A phenylalanine next to a proline, near the end of a helix, is the landmark of this site on a winged helix-turn-helix transcriptional regulator from Acidobacteriota. The binder is a nanobody, numbered sequentially along its chain rather than by an antibody scheme. All structures and changes in binding described here come from a computational model, and none is measured.

Target sequence: MSLPHAITAVKSRMRQVAWRGLAPFGISPQQYQLLMAMAEKEERCHGDLARCTWMDKPTASRILRALQERGLVRSEADPAHRRRVLFSLEPKGVALAEALLEFRRFMREGMERGLAGEERQRLRALLGSVMDNLDRMEAELSGPAPEKP

Starting nanobody: QVQLQESGGGLVQAGGSLRLSCAASGRTSRIIAMGWFRQAPGKEREFVAAINLYIDDTKYVDSVKGRFTISRDNSKNTVYLEMNSLKPEDTAVYYCGALTGFGGDAFRPEDYAYWGQGTQVTVSS

The two are predicted to dock like this:
Amino acid sequence: MSLPHAITAVKSRMRQVAWRGLAPFGISPQQYQLLMAMAEKEERCHGDLARCTWMDKPTASRILRALQERGLVRSEADPAHRRRVLFSLEPKGVALAEALLEFRRFMREGMERGLAGEERQRLRALLGSVMDNLDRMEAELSGPAPEKP
Amino acid sequence: QVQLQESGGGLVQAGGSLRLSCAASGRTSRIIAMGWFRQAPGKEREFVAAINLYIDDTKYVDSVKGRFTISRDNSKNTVYLEMNSLKPEDTAVYYCGALTGFGGDAFRPEDYAYWGQGTQVTVSS
Repeated sequence: MSLPHAITAVKSRMRQVAWRGLAPFGISPQQYQLLMAMAEKEERCHGDLARCTWMDKPTASRILRALQERGLVRSEADPAHRRRVLFSLEPKGVALAEALLEFRRFMREGMERGLAGEERQRLRALLGSVMDNLDRMEAELSGPAPEKP
Repeated sequence: QVQLQESGGGLVQAGGSLRLSCAASGRTSRIIAMGWFRQAPGKEREFVAAINLYIDDTKYVDSVKGRFTISRDNSKNTVYLEMNSLKPEDTAVYYCGALTGFGGDAFRPEDYAYWGQGTQVTVSS
């Protein structure tokens, strides 16, 4: 199995396990990701939340609206930037996010089982290198057109 | 680590009402959902109702919809089952369960880690 296939398979399995593990909470993996991002920093604008969760802006907007409708998240105008909206957790959302930190630990510990500290560090570094290569590939695709094919 | 105490069972005539309570104590912050199950003699424990403690989603078995209501008191870690229009078929021992495991299915009794001792509900015709 090629490296791109292996990474894709792992990502897909993580999402499947997260869907099953989050079922009793009544939330999706994407809702979980946004709640964790907001738990790390008290107030965040829409763009920051989309970036740190690797979501496109329309997807992040839809999920944030769903969380607001459930009373987990609130929004308010940014006093420093009139046209920008900040998002933060409601008390109900804080309680859920705290419980979800335990779920995040469960996922991490489960995935890392049987991996020594050195193996975990090396895997993280190798994935970082693959991310750097993807950034270079994207820049090459967006760069000036080649002079001739 | 979690202790559950049911109360409120008893004998009632058909058409009557009862309110069951389940008080949770111990490590209650680990509870994701609480549910009511019932068991008649010679039968398996059957799902009745459940409530998610973070978003208040409720679930019911079809035979009790419109007659039973599950609810909770945020300040007391207590869950209630309001049972109206009771029928002789509702006669059973009612158990409160706590679901703490990731991936737990609120409908499945085997996914609940903690149980109360049960309270008898008897509905006479």

The landmark pair is the target's F25 and P24. They are followed by a loop containing G26 and I27, with further nonpolar side chains and the charged R70, K92 and E102 around the site. The nanobody meets this surface with all three of its binding loops, CDR1, CDR2 and CDR3. Each mutant is compared with the reference, the best design so far, which at first is the starting nanobody.

The binder's Y54, in CDR2, lies against the target's F25, A95, L96 and A99. What happens when Y54F removes its hydroxyl?

Result: The mutant ranks about level with the reference, which stays. F54 touches the same target residues, suggesting that the hydroxyl adds little on this nonpolar patch.

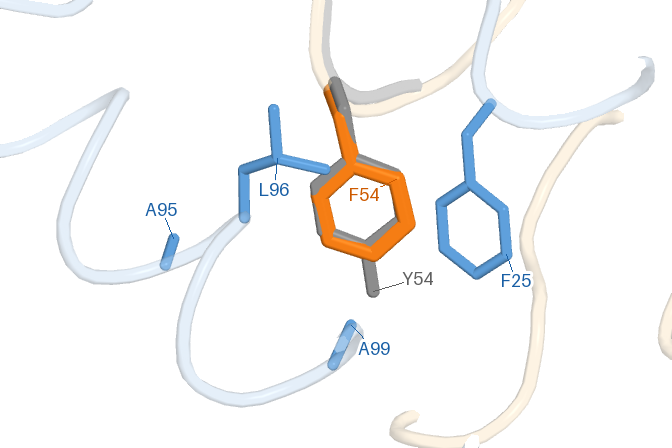
Y54F with target F25, A95, L96 and A99, showing the old side chain in gray, the new one in orange and the target's residues in blue. Dashes in these pictures mark polar contacts in a single prediction; some don't hold up in repeat predictions, and the text doesn't count them.

In CDR1, the binder's I32 rests on the target's P24 and F25. How does I32R, with its long, positively charged side chain, fare there?

Result: It scores far below the reference and is dropped. The model cannot place this mutant reliably on the target. A likely reason is that proline and phenylalanine offer no opposite charge to repay arginine for the water it gives up.

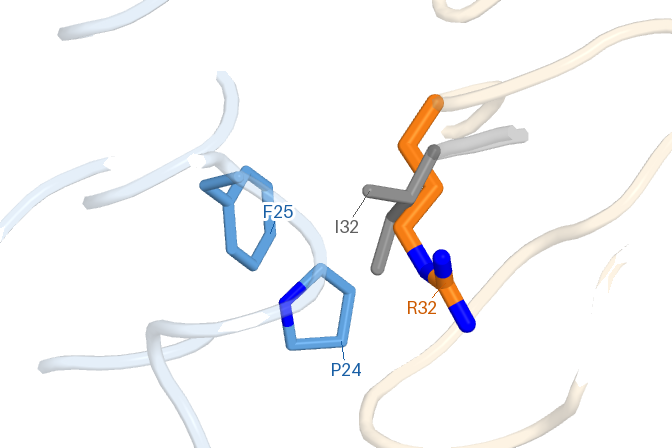
I32R with target P24 and F25.

The binder's F102, in CDR3, spans the target's G21, F25, E102, F103 and F106. What does F102H, a smaller and more polar ring, do to the prediction?

Result: The mutant comes out far behind, with no trustworthy binding geometry, so F102 stays. A pocket lined with phenylalanines probably suits a large nonpolar ring better than histidine, whose nitrogens need hydrogen-bond partners.

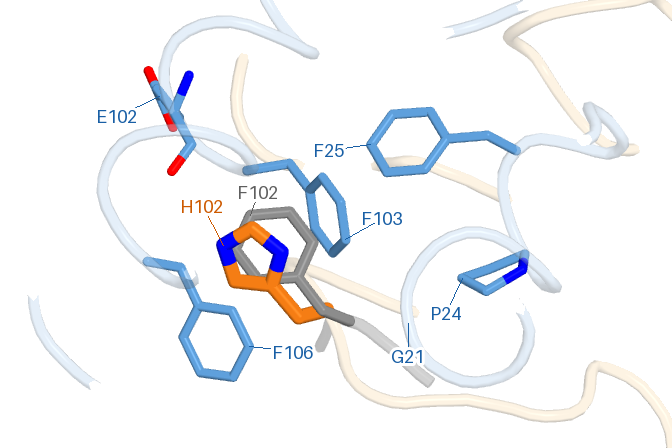
F102H laid onto the earlier design's pose, with target G21, P24, F25, E102, F103 and F106.

Y54L replaces the binder's ring on target F25, A95, L96 and A99 with a branched, nonpolar side chain. How does leucine compare with tyrosine?

Result: It ranks far worse and is set aside. The modelled complex is too uncertain for contacts to be read. Since phenylalanine is tolerated here, the patch seems to need the reach and flat face of an aromatic ring, beyond simple hydrophobicity.

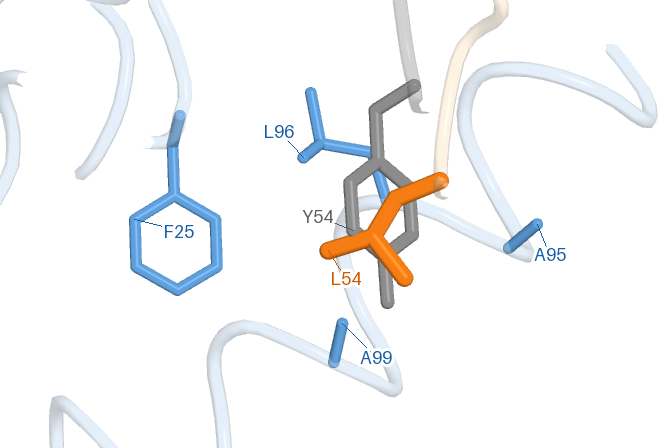
Y54L with target F25, A95, L96 and A99.

The binder's D57, in CDR2, forms a salt bridge with the target's R70. What follows when D57N keeps the shape and removes the charge?

Result: The mutant scores below the reference, which is unchanged, and its placement on the target is doubtful. Asparagine can make hydrogen bonds but cannot form a salt bridge, so the lost charge is the probable cause.

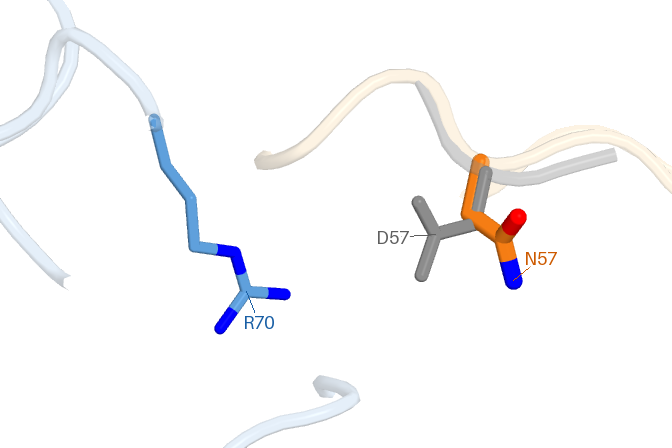
D57N with target R70.

The binder's A106, in CDR3, has no consistent contact with the target. What is the effect of adding length and negative charge with A106E?

Result: This swap comes out far behind in the prediction and is discarded. No dependable arrangement of the complex emerges, and the contacts do not explain why. Glutamate might disturb the shape of CDR3, but that is only a guess.

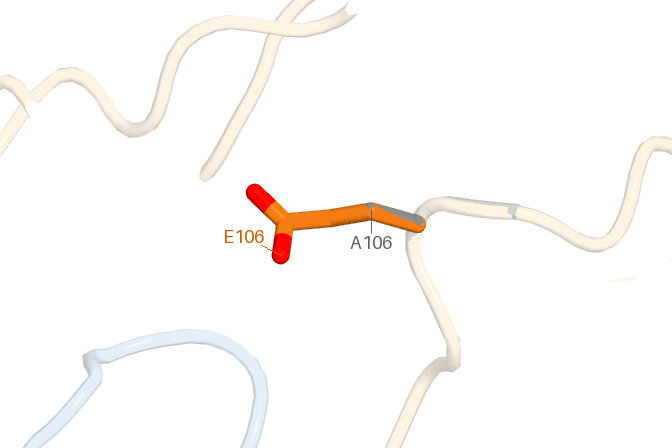
A106E laid onto the earlier design's pose, with no target residue close enough to be drawn.

Y54D puts a short, acidic side chain where the binder's tyrosine meets target F25, A95, L96 and A99. How does the patch respond?

Result: The mutant ranks far worse, without a reliable fit to the target, and Y54 is kept. Aspartate lacks the ring that tyrosine and phenylalanine share, and it probably pays a further price for bringing charge onto a nonpolar surface.

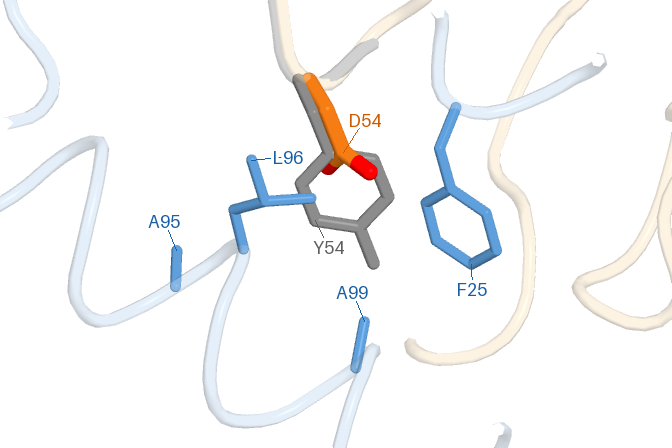
Y54D laid onto the earlier design's pose, with target F25, A95, L96 and A99.

The binder's G101, in CDR3, only grazes the target's P24. What happens when G101R puts a large, positive side chain in its place?

Result: The mutant scores far above the reference and replaces it. R101 still only brushes P24, and the binder's L99 loses its contact with that proline, so the contacts do not account for the gain. Replacing a flexible glycine may steady the loop, or the added charge may help at a distance, but this mutant cannot distinguish the two.

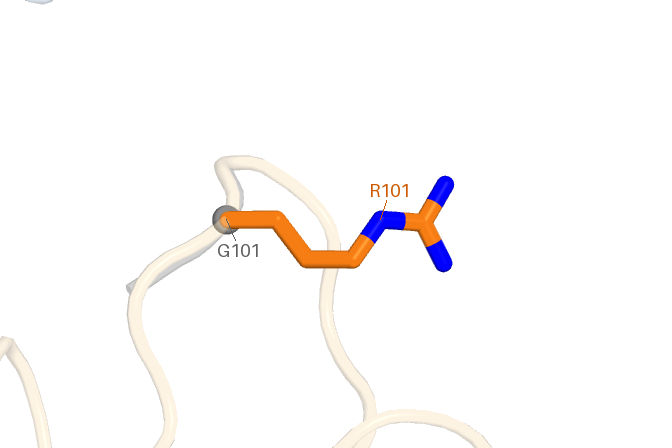
G101R, with no target residue close enough to be drawn.

The reference now carries G101R. Its A33, in CDR1, makes no lasting contact with the target. What does the slightly bulkier side chain of A33V change?

Result: It ranks better, and G101R/A33V becomes the reference. V33 reaches the target's P24, while the binder's L99 regains contact with P24 and its F102 gains contact with target G21. The extra methyl groups probably fill a gap beside the proline and help CDR3 settle against the helix.

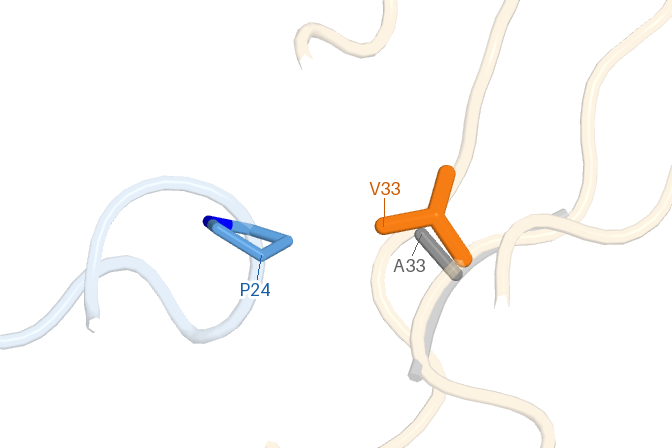
A33V with target P24.

Next to that valine, the binder's I32 still lies on target P24 and F25. How does an aromatic ring, introduced by I32Y, compare?

Result: The mutant comes out behind in the prediction, so I32 remains. Y32 touches both target residues, and a salt bridge appears between the binder's R30 and the target's E102, yet these do not add up to a gain. Taken with I32R, this suggests that a compact nonpolar side chain fits better than a longer, more polar one.

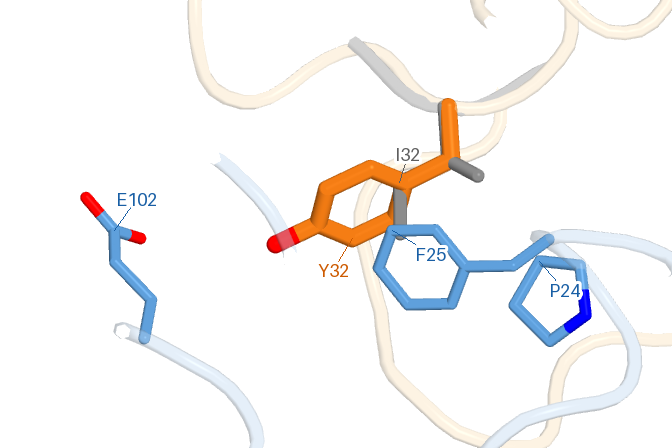
I32Y with target P24, F25 and E102.

In the reference, the binder's I55, in CDR2, nestles against the target's G26, R70 and L72. What comes of I55Y, which adds both bulk and a hydroxyl?

Result: It scores far below the reference and is not kept. Y55 hydrogen-bonds to the backbone of target F25 and G26 and to R70, and leans on G26, I27 and R70, but it no longer touches L72. The new bonds may not make up for crowding the loop and losing a snug nonpolar contact. A longer list of contacts need not mean stronger predicted binding.

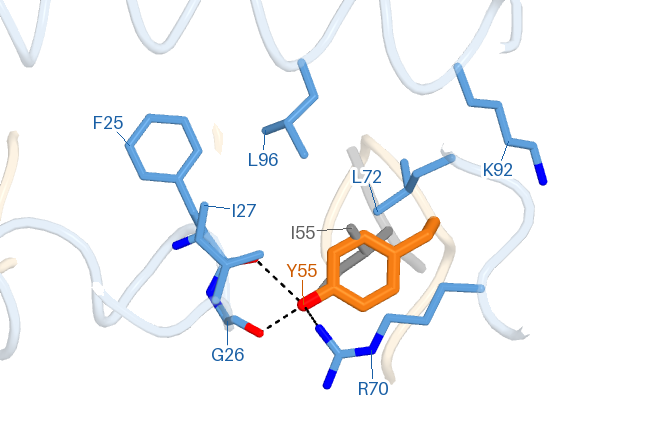
I55Y with target F25, G26, I27, R70, L72, K92 and L96.

I55H offers a smaller polar ring at the same spot, where the binder's isoleucine meets target G26, R70 and L72. How does it rank?

Result: Far worse than the reference, which stands. The model finds no convincing way to seat this mutant. With two rings of different size both faring poorly, the niche appears to prefer a branched, nonpolar side chain.

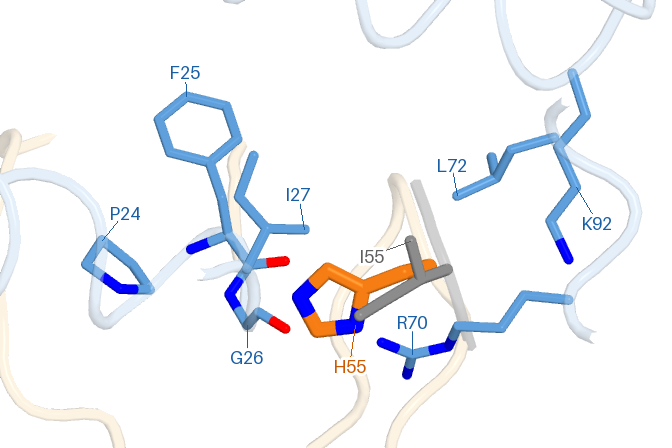
I55H laid onto the earlier design's pose, with target P24, F25, G26, I27, R70, L72 and K92.

The binder's D57 still pairs with target R70. What does D57N do when made on the G101R/A33V reference?

Result: Once more it ranks worse and is left out. This time the complex can be interpreted, and N57 holds no stable contact with the target. Seeing the same setback in two backgrounds strengthens the inference that the negative charge matters.

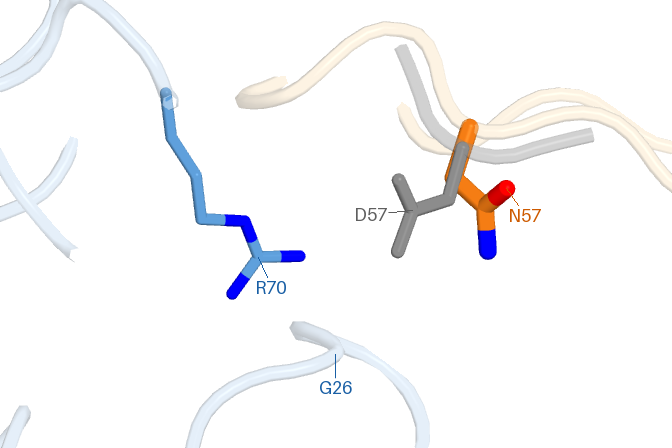
D57N with target G26 and R70.

D57G removes the binder's side chain that bridges to target R70 and gives CDR2 more freedom to bend. Where does that leave the design?

Result: Behind the reference in the prediction, so D57 stays. G57 makes no persistent contact with the target. Glycine and asparagine differ in size and flexibility but both lack charge, which points to the missing salt bridge as their shared problem.

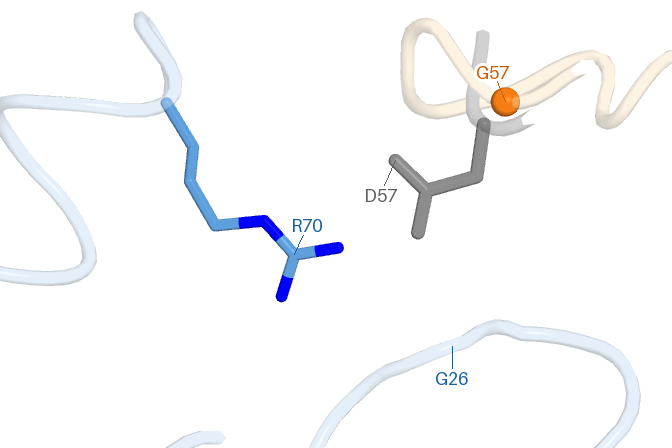
D57G with target G26 and R70.

I55V shortens by one carbon the binder's side chain that touches target G26, R70 and L72. How does the prediction respond?

Result: The mutant scores about the same, and the reference keeps I55. V55 loses G26 but retains R70 and L72. Alongside the tyrosine and histidine mutants, this suggests that a small, branched, nonpolar side chain is enough and that touching G26 is dispensable.

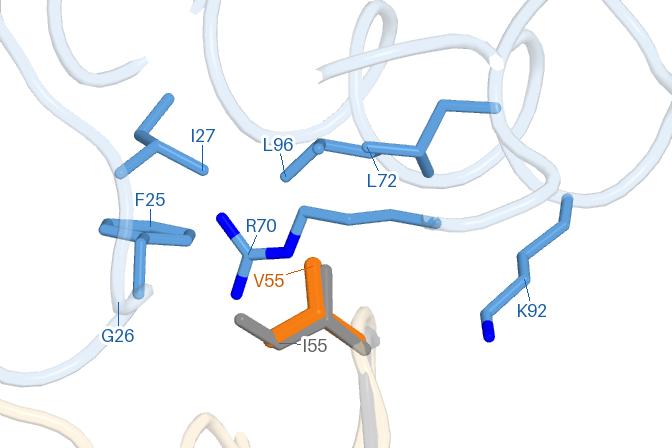
I55V with target F25, G26, I27, R70, L72, K92 and L96.

The binder's L99, in CDR3, sits against the target's P24. What happens when L99G takes its side chain away?

Result: The mutant ranks far worse, its position on the target becomes uncertain, and L99 is retained. Glycine probably leaves a hollow beside the proline and loosens CDR3. Because G101R gains ground even as this contact lapses, support for the loop may matter as much as touching P24.

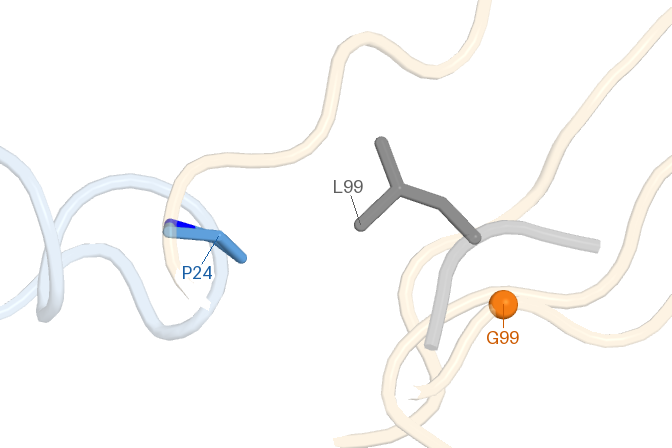
L99G with target P24.

The best design overall is G101R/A33V. It ranks far better than the starting nanobody, and its predicted interface is moderately confident.

Final nanobody: QVQLQESGGGLVQAGGSLRLSCAASGRTSRIIVMGWFRQAPGKEREFVAAINLYIDDTKYVDSVKGRFTISRDNSKNTVYLEMNSLKPEDTAVYYCGALTRFGGDAFRPEDYAYWGQGTQVTVSS

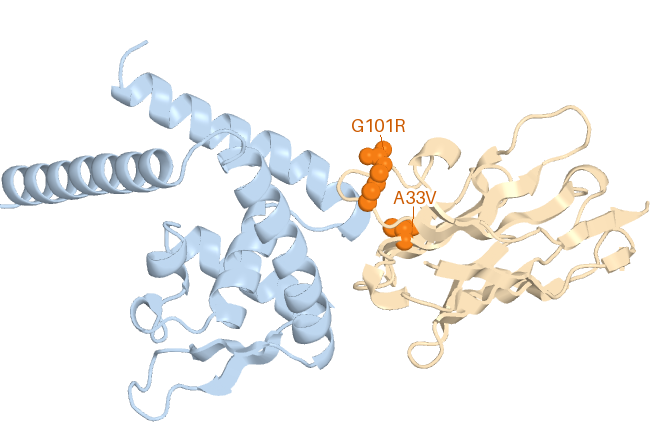
The whole final complex, with the target in pale blue, the binder in pale orange and the side chains that differ from the start as orange spheres.

For this target, the predictions favor a close nonpolar fit around its P24 and F25. On the binder, that means compact hydrophobic side chains at I32 and V33, leucine at 99, and two aromatic rings: tyrosine or phenylalanine at 54 against the target's F25, A95, L96 and A99, and phenylalanine at 102 among the target's F25, F103 and F106. Binder position 55 suits isoleucine or valine beside target L72.

Polar contacts border this core. The predictions favor the binder's D57 opposite target R70. The final model also pairs binder D56 with target K92, and shows hydrogen bonds from binder N52 to the backbone of target P24 and F25 and between the backbones of binder G103 and target G21, though no swap tests these. Arginine at binder position 101 is strongly favored over glycine, for reasons the contacts leave open.

On the binder, the predictions argue against arginine or tyrosine at 32, losing the ring at 54, polar rings at 55 or 102, removing the charge at 57, glycine at 99 and glutamate at 106.